Fitting a nanobody to the acidic and oily surface of an EsaC analog

A surface that mixes charged and oily side chains asks two things of a binder: to cover the hydrocarbon, and to give nearby polar groups partners in exchange for the water they lose. The site on this bacterial target, an EsaC protein analog (Listeria type 3) from Bacillota, posed that problem with a glutamate-rich helical stretch beside aromatic and aliphatic residues.

Target sequence: MSKLLPIGSVVQLKNGQVKIMIINRYPLYDNKGEIGYLDYSGCVYPFGMTDNQACFFNNEDIEKVWFEGYIDESEEEMQVTIEDELSQIPYPKYSLADL

Starting nanobody: QVQLVESGGGLVQAGDSLRLSCAASGRTGSYYIMGWFRQALGKEREFVAVIIWSVGITYYTDSVKGRFTISRDNAKNTVYLQMNSLKPEDTAVYYCARLFFFNTSPPLLPKAGIYWGQGTQVTVSS

Modelled complex:
């Protein structure tokens, strides 16, 4: 499994031309009442979050990492917490094709 | 693995106060969100109050603002819900939960919990 990118990372998706800054890890997605999750959500770089519209995607959707976000002890502890709790999520993981 | 145990529920009269406790056991860390949720008979579980553990920032549903207070005790790994000026509408089973992330809009907060307590009944008679 690919390592989880920190928030603030800037990526480019396969078949996309815009840069996306990651703002959440493992966000919930409500697909017409069917709850699932993805690896990331983010906003268009450099505009930021507009109209509460986020882009949702997974590690396998990333073509290029332009910038890896800031990592300190708090991010390292968060990564451990996420790894410990990931198996407890009671929802399916969605792919972009499912959306 | 985290286990959550609620206590402090009961039968009270309108206007009374209750204090709920939620003791957490297991590895908890510093970067998580704890919350109280409630489910009245025949209704969906709803968000009541959440606290961001590391910084102590709190959020409340509108119907309890000014009456309920969420707090924490780091040494005891315990979250509290002080419920003042109770109303019959507050009657519900109250659940303590640990959320995966506080990155979800209020309607989805009840879906964000990954560890849940067994619940404690609060009944407010008129």
């Amino acid at each position: 499994m690919s390592k989880l990118l920190p928030i603030g990372s800037v990526v480019q998706l396969k078949n996309g031309q815009v840069k996306i800054m990651i703002i959440n890890r493992y966000p919930l997605y409500d697909n017409k009442g069917e709850i699932g999750y993805l690896d990331y959500s983010g906003c268009v770089y450099p505009f930021g979050m507009t109209d509460n519209q986020a882009c949702f995607f997974n590690n396998e959707d990333i073509e290029k990492v332009w910038f890896e976000g800031y990592i300190d002890e708090s991010e390292e502890e968060m990564q451990v917490t996420i790894e410990d709790e990931l198996s407890q999520i009671p929802y399916p993981k969605y792919s972009l094709a499912d959306l | 693995q985290v286990q959550l145990v609620e206590s402090g529920g009961g039968l009270v009269q309108a206007g009374d106060s209750l204090r709920l406790s939620c003791a957490a056991s297991g590895r908890t860390g510093s970067y998580y969100i704890m919350g109280w949720f409630r489910q009245a008979l025949g209704k969906e579980r709803e968000f009541v109050a959440v606290i961001i553990w590391s910084v102590g920032i709190t959020y409340y549903t509108d119907s309890v603002k000014g009456r309920f207070t969420i707090s924490r005790d780091n040494a005891k790994n315990t979250v509290y819900l002080q419920m003042n000026s109770l109303k019959p509408e507050d009657t519900a089973v109250y659940y303590c939960a640990r959320l995966f992330f506080f990155n979800t809009s209020p309607p989805l907060l009840p879906k964000a919990g990954i560890y849940w307590g067994q619940g404690t009944q609060v009944t407010v008679s008129s």

All structures and binding changes here came from computer prediction, with nothing measured at the bench. Numbering is sequential along each chain and follows no antibody scheme.

At the start, the binder's CDR1 loop met the target around E77, while CDR3 reached from target Y26 across to E85, Q88 and Y91. Each trial was built on and compared with the reference, the best design up to that point.

Trial 1 combined Y31K and F100W, and the pair was predicted to be severely damaging. Binder Y31 had rested against target S74, E77 and M78, and binder F100 against target Y26, I82, E85 and I89. The variant had no reliable pose. Losing one ring and enlarging another may have spoiled the fit, but their effects could not be separated.

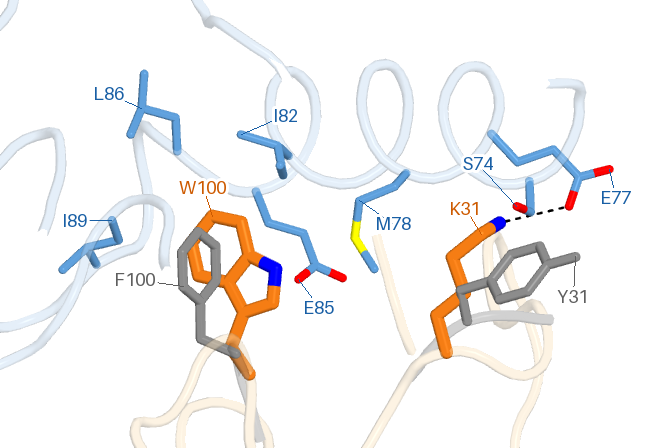
F100W and Y31K near target S74, E77, M78, I82, E85 and I89, with old side chains in gray, new ones in orange and target residues in blue. The close-ups each come from a single predicted structure, whose polar contacts are dashed; the text goes by what most predictions agree on, which may be fewer bonds.

With F100K and K111L, trial 2 came out far behind in the prediction. Again the model could not place the binder with certainty. Lysine would bring a charge into the largely oily surroundings of binder F100, a plausible cost. Binder K111 had made a backbone hydrogen bond to target Y91, which leucine could in principle retain.

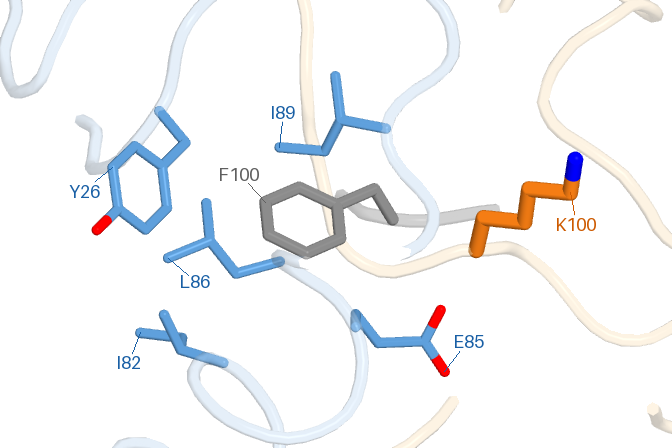
F100K beside target Y26, I82, E85, L86 and I89.

Trial 3 paired S30N with I114Y, leaving the nanobody much less likely to bind, by the model. Binder S30 had formed a backbone hydrogen bond to target E77, and binder I114 had leaned on target E85 and Q88. Tyrosine may have been too bulky there, though no dependable pose emerged to show it.

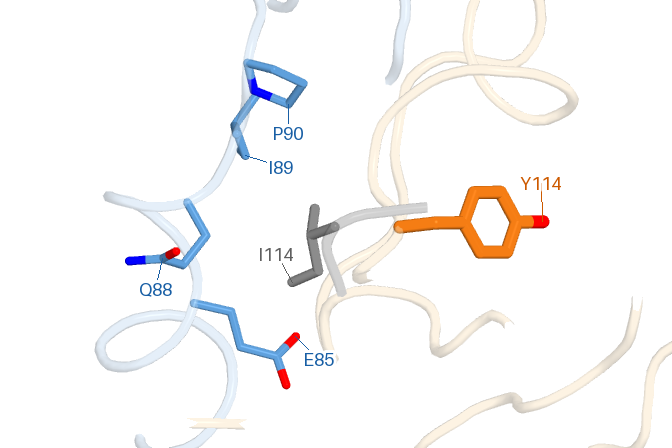
I114Y laid onto the earlier design's pose, near target E85, Q88, I89 and P90.

In trial 4, F102Y and I114L together were expected to help. Binder F102 had lacked a consistent partner, whereas the tyrosine lay against target M78, whose flexible, sulfur-containing side chain suits aromatic rings. Binder L114 touched target E85 and Q88 as isoleucine had, and its neighbour Y115 gained hydrogen bonds to both, although binder F101 lost contact with target Y26. Leucine branches farther from the backbone than isoleucine and may have let Y115 settle better. This design became the reference.

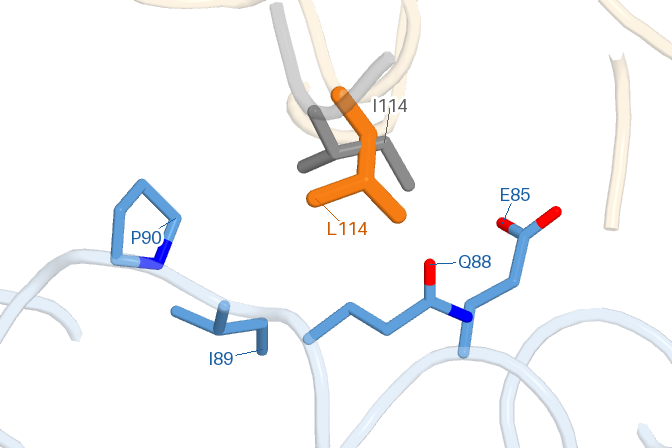
I114L next to target E85, Q88, I89 and P90.

Trial 5 introduced S30H, S54N and P107E, and came out ahead in the prediction. Binder H30 kept the backbone hydrogen bond to target E77 and added a side-chain hydrogen bond and close contact, as a ring that can donate to a carboxylate might. Binder positions 54 and 107 had no lasting target contact before or after. Histidine therefore offered the most visible explanation, without being tested alone. All three substitutions were carried forward.

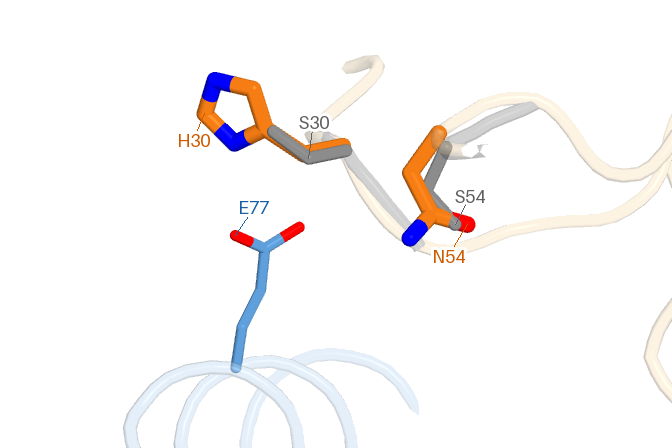
S30H and S54N, shown with target E77.

P106E, alone in trial 6, was expected to hurt. Neither residue at this binder position engaged the target consistently, so the contacts did not explain it. Proline may have helped hold CDR3 in shape, or another negative charge may have been unwelcome near an acidic target.

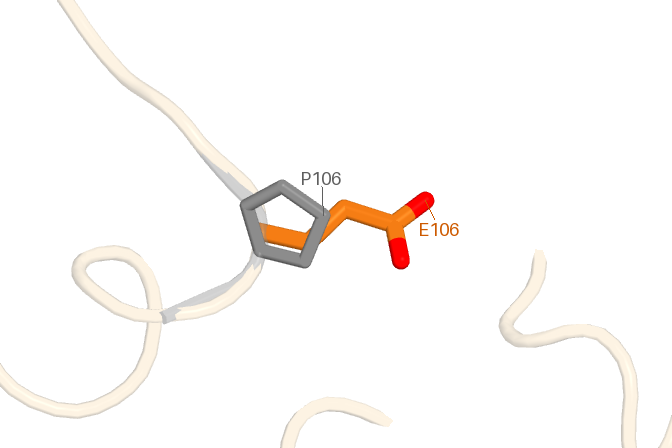
P106E, with no target residue close enough to be drawn.

Trial 7 made the reversal L114I and fell behind in the prediction. Both side chains lay against target E85 and Q88, so the contacts alone could not distinguish them. The comparison did isolate a preference for leucine, suggesting that branching mattered here and that I114L had contributed in trial 4.

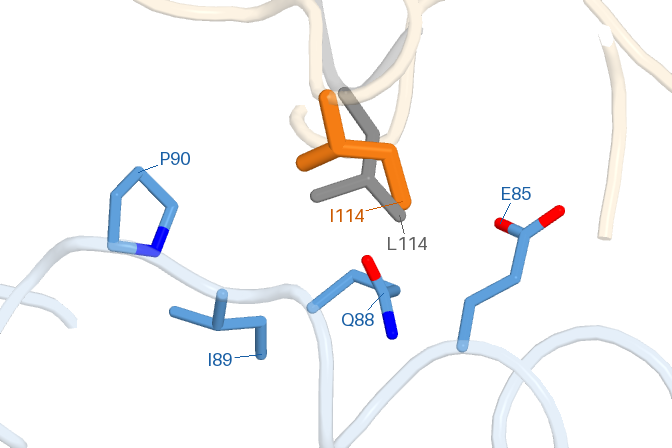
L114I alongside target E85, Q88, I89 and P90.

H30Y and Y115H, in trial 8, were predicted to be strongly damaging. Binder Y30 still touched target E77 but lost the hydrogen bonds of histidine. Binder H115 only grazed target E85 and Q88, where tyrosine had offered both close contact and hydrogen bonds, probably because the shorter side chain lacked the reach. Elsewhere, binder Y31 left target E77, and binder N103 lost its hydrogen bond to the backbone of target L28.

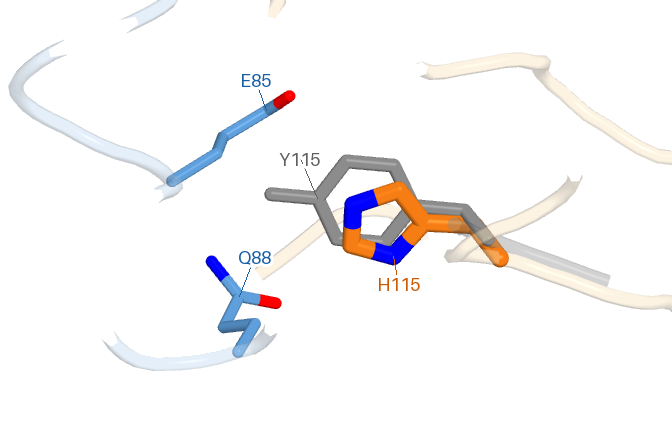
Y115H with target E85 and Q88.

Trial 9 brought together R98P, K111L and L114R, which were expected to hurt badly. In the reference, binder R98 only skimmed target T81 and E85, despite its salt bridge to E85 in the starting design. Binder K111 touched target I35 and kept its backbone bond to Y91, while binder L114 lay on target E85 and Q88. No convincing pose remained. Proline could have distorted the base of CDR3, but any of the three might have been responsible.

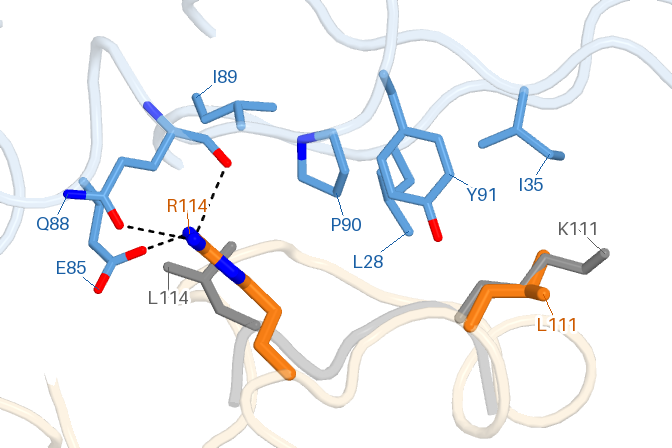
L114R and K111L among target L28, I35, E85, Q88, I89, P90 and Y91.

In trial 10, N103V was predicted to be tolerated, with little change either way. Binder N103 had touched target P27 and L28 and hydrogen-bonded to the L28 backbone. Valine kept only nonpolar contact with L28, while binder Y31, F101 and Y102 picked up target M78, P90 and N24, respectively. Those gains may have offset the missing bond. The reference kept its asparagine.

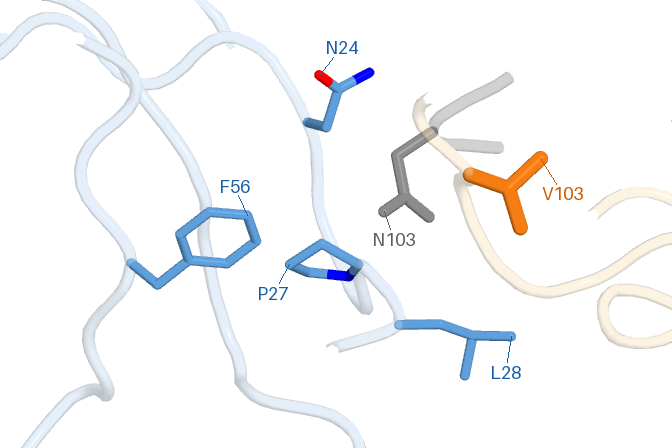
N103V near target N24, P27, L28 and F56.

Trial 11, with H30R and F100T, was far less likely to bind, by the model. Binder R30 swapped histidine's contacts for a salt bridge with target E77. Binder T100 touched and hydrogen-bonded to target E85 but gave up Y26, I82 and I89. Binder F101 also lost target Y91, and binder Y115 sat less snugly on target E85. The new polar contacts apparently could not make up for the lost oily contact and histidine interactions.

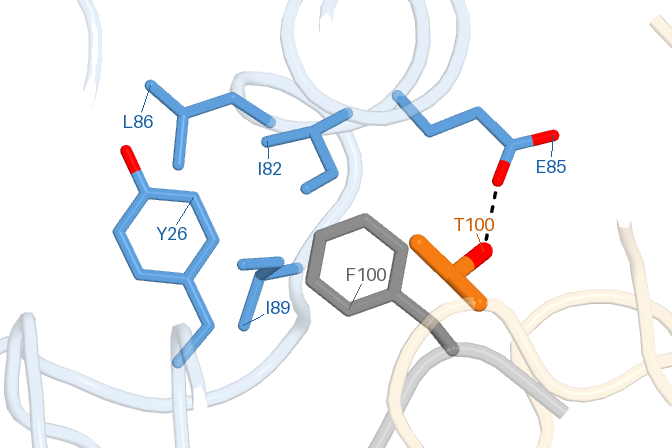
F100T with target Y26, I82, E85, L86 and I89.

Trial 12 tested F101Y by itself, and the predicted damage was large. Binder F101 had nestled among target L28, I89 and Y91, whereas tyrosine lay against Y26, P27 and L28. Binder L108 gained target L28, but binder F100 lost target I82 and E85, and binder K111 lost target I35. The added hydroxyl probably did not fit the oily recess, displacing the ring and disturbing the loop around it.

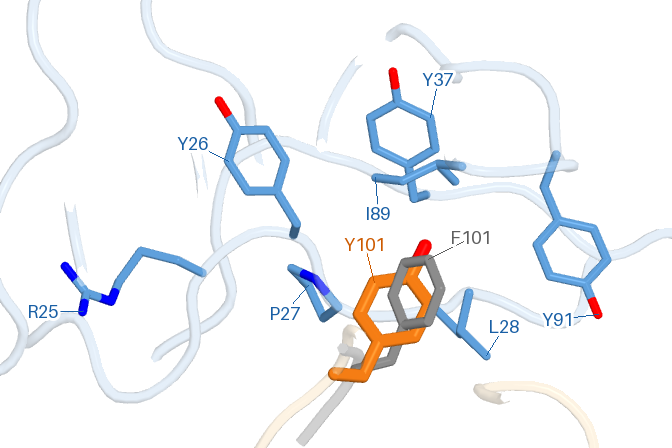
F101Y amid target Y26, P27, L28, Y37, I89 and Y91.

L114Y and Y115G put trial 13 far behind in the prediction. Binder Y114 kept contact with target E85 and Q88 and added a hydrogen bond to E85, but G115, having no side chain, lost everything tyrosine had supplied. Binder H30 and N103 also lost their backbone-involving hydrogen bonds, and binder F101 left target Y91. A tyrosine one position earlier seemed a poor stand-in, and glycine may have loosened the loop.

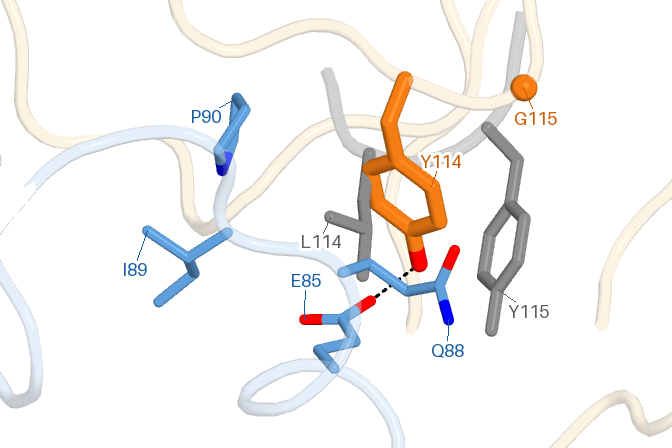
L114Y and Y115G near target E85, Q88, I89 and P90.

Trial 14 made the substitution T104L, which was predicted to be advantageous. Neither threonine nor leucine had a persistent target contact, but binder L108 now reached target L28. The benefit was presumably indirect, perhaps through a change in how CDR3 sat. The reference took on L104.

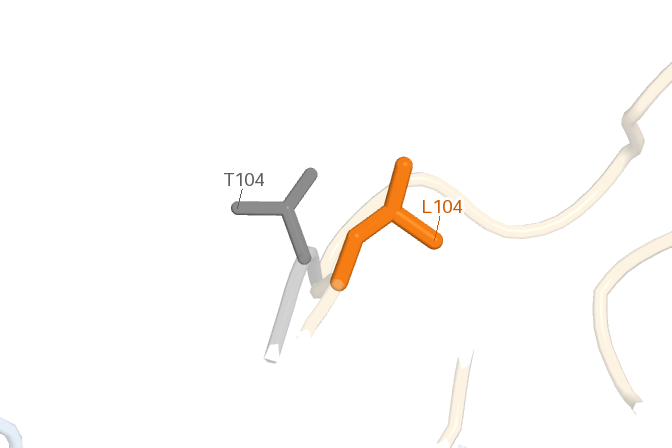
T104L, with no target residue near enough to be shown.

In trial 15, G29I with F101Y was expected to hurt greatly. Binder G29 had brushed target E77; isoleucine had no regular contact, and the neighbouring H30 lost its whole hold on E77. Binder Y101 again traded target I89 and Y91 for Y26 and P27, while binder F100 picked up target L28 and Y91. The repeated shift echoed trial 12, leaving isoleucine's own cost uncertain.

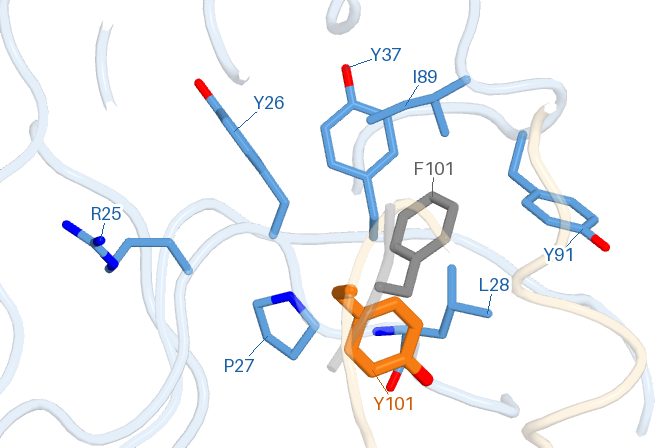
F101Y with target Y26, P27, L28, Y37, I89 and Y91.

Trial 16 combined Y31T, Y102Q and N103D and came out a long way behind in the prediction. Binder T31 merely grazed target T81, where tyrosine had covered S74 and E77 and made a backbone hydrogen bond to E77. Binder Q102 still touched target M78. Binder D103 lost target N24, P27 and the bond to the L28 backbone, perhaps because aspartate lacks asparagine's hydrogen-bond donor. Binder F101 gained target Y37, but H30 and Y115 lost some of their hold on the target glutamates. No single substitution could be blamed.

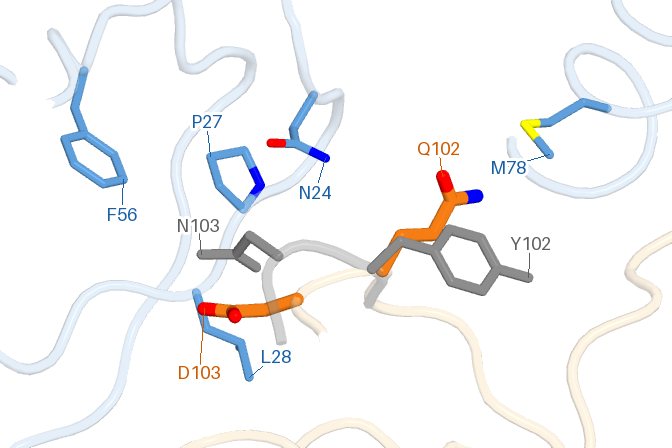
N103D and Y102Q near target N24, P27, L28, F56 and M78.

The best design overall was that of trial 14, carrying S30H, S54N, F102Y, T104L, P107E and I114L. It was far more likely to bind than the start, by the model, and its confidently placed interface also included a salt bridge from binder R27 to target D84.

Final nanobody: QVQLVESGGGLVQAGDSLRLSCAASGRTGHYYIMGWFRQALGKEREFVAVIIWNVGITYYTDSVKGRFTISRDNAKNTVYLQMNSLKPEDTAVYYCARLFFYNLSPELLPKAGLYWGQGTQVTVSS

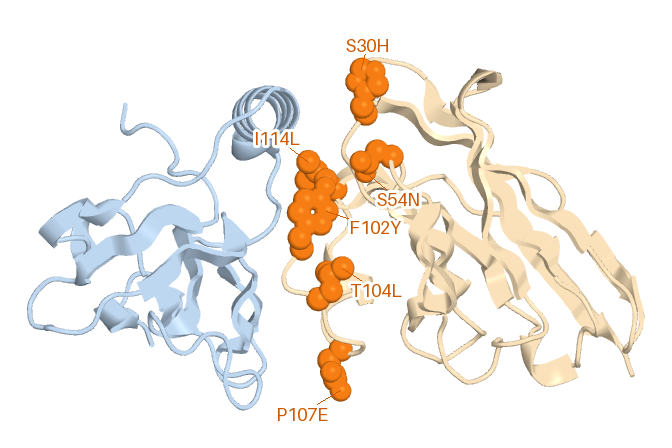
The final complex, with the target in pale blue, the binder in pale orange and side chains that differ from the start as orange spheres.

The predictions favored a binder that covered the oily part of this target with plain aromatic rings: F100 against target Y26, I82 and I89, and F101 against target L28, I89 and Y91. Along the acidic helix they favored rings that could also hydrogen-bond, with binder H30 and Y31 at target E77 and binder Y115 at target E85 and Q88, flanked by leucine at 114. Binder Y102 covered target M78, and binder K111 met target I35 and Y91. Position 103 accepted asparagine or valine, and away from direct contact the model preferred leucine at 104 and proline at 106.

The clearest things to avoid, by these predictions, were a hydroxyl on the ring at 101, isoleucine at 114 and glutamate at 106. Replacing F100, shrinking Y31 or Y115, and adding positive charge opposite the glutamates also fared poorly, though only ever in combination with other substitutions.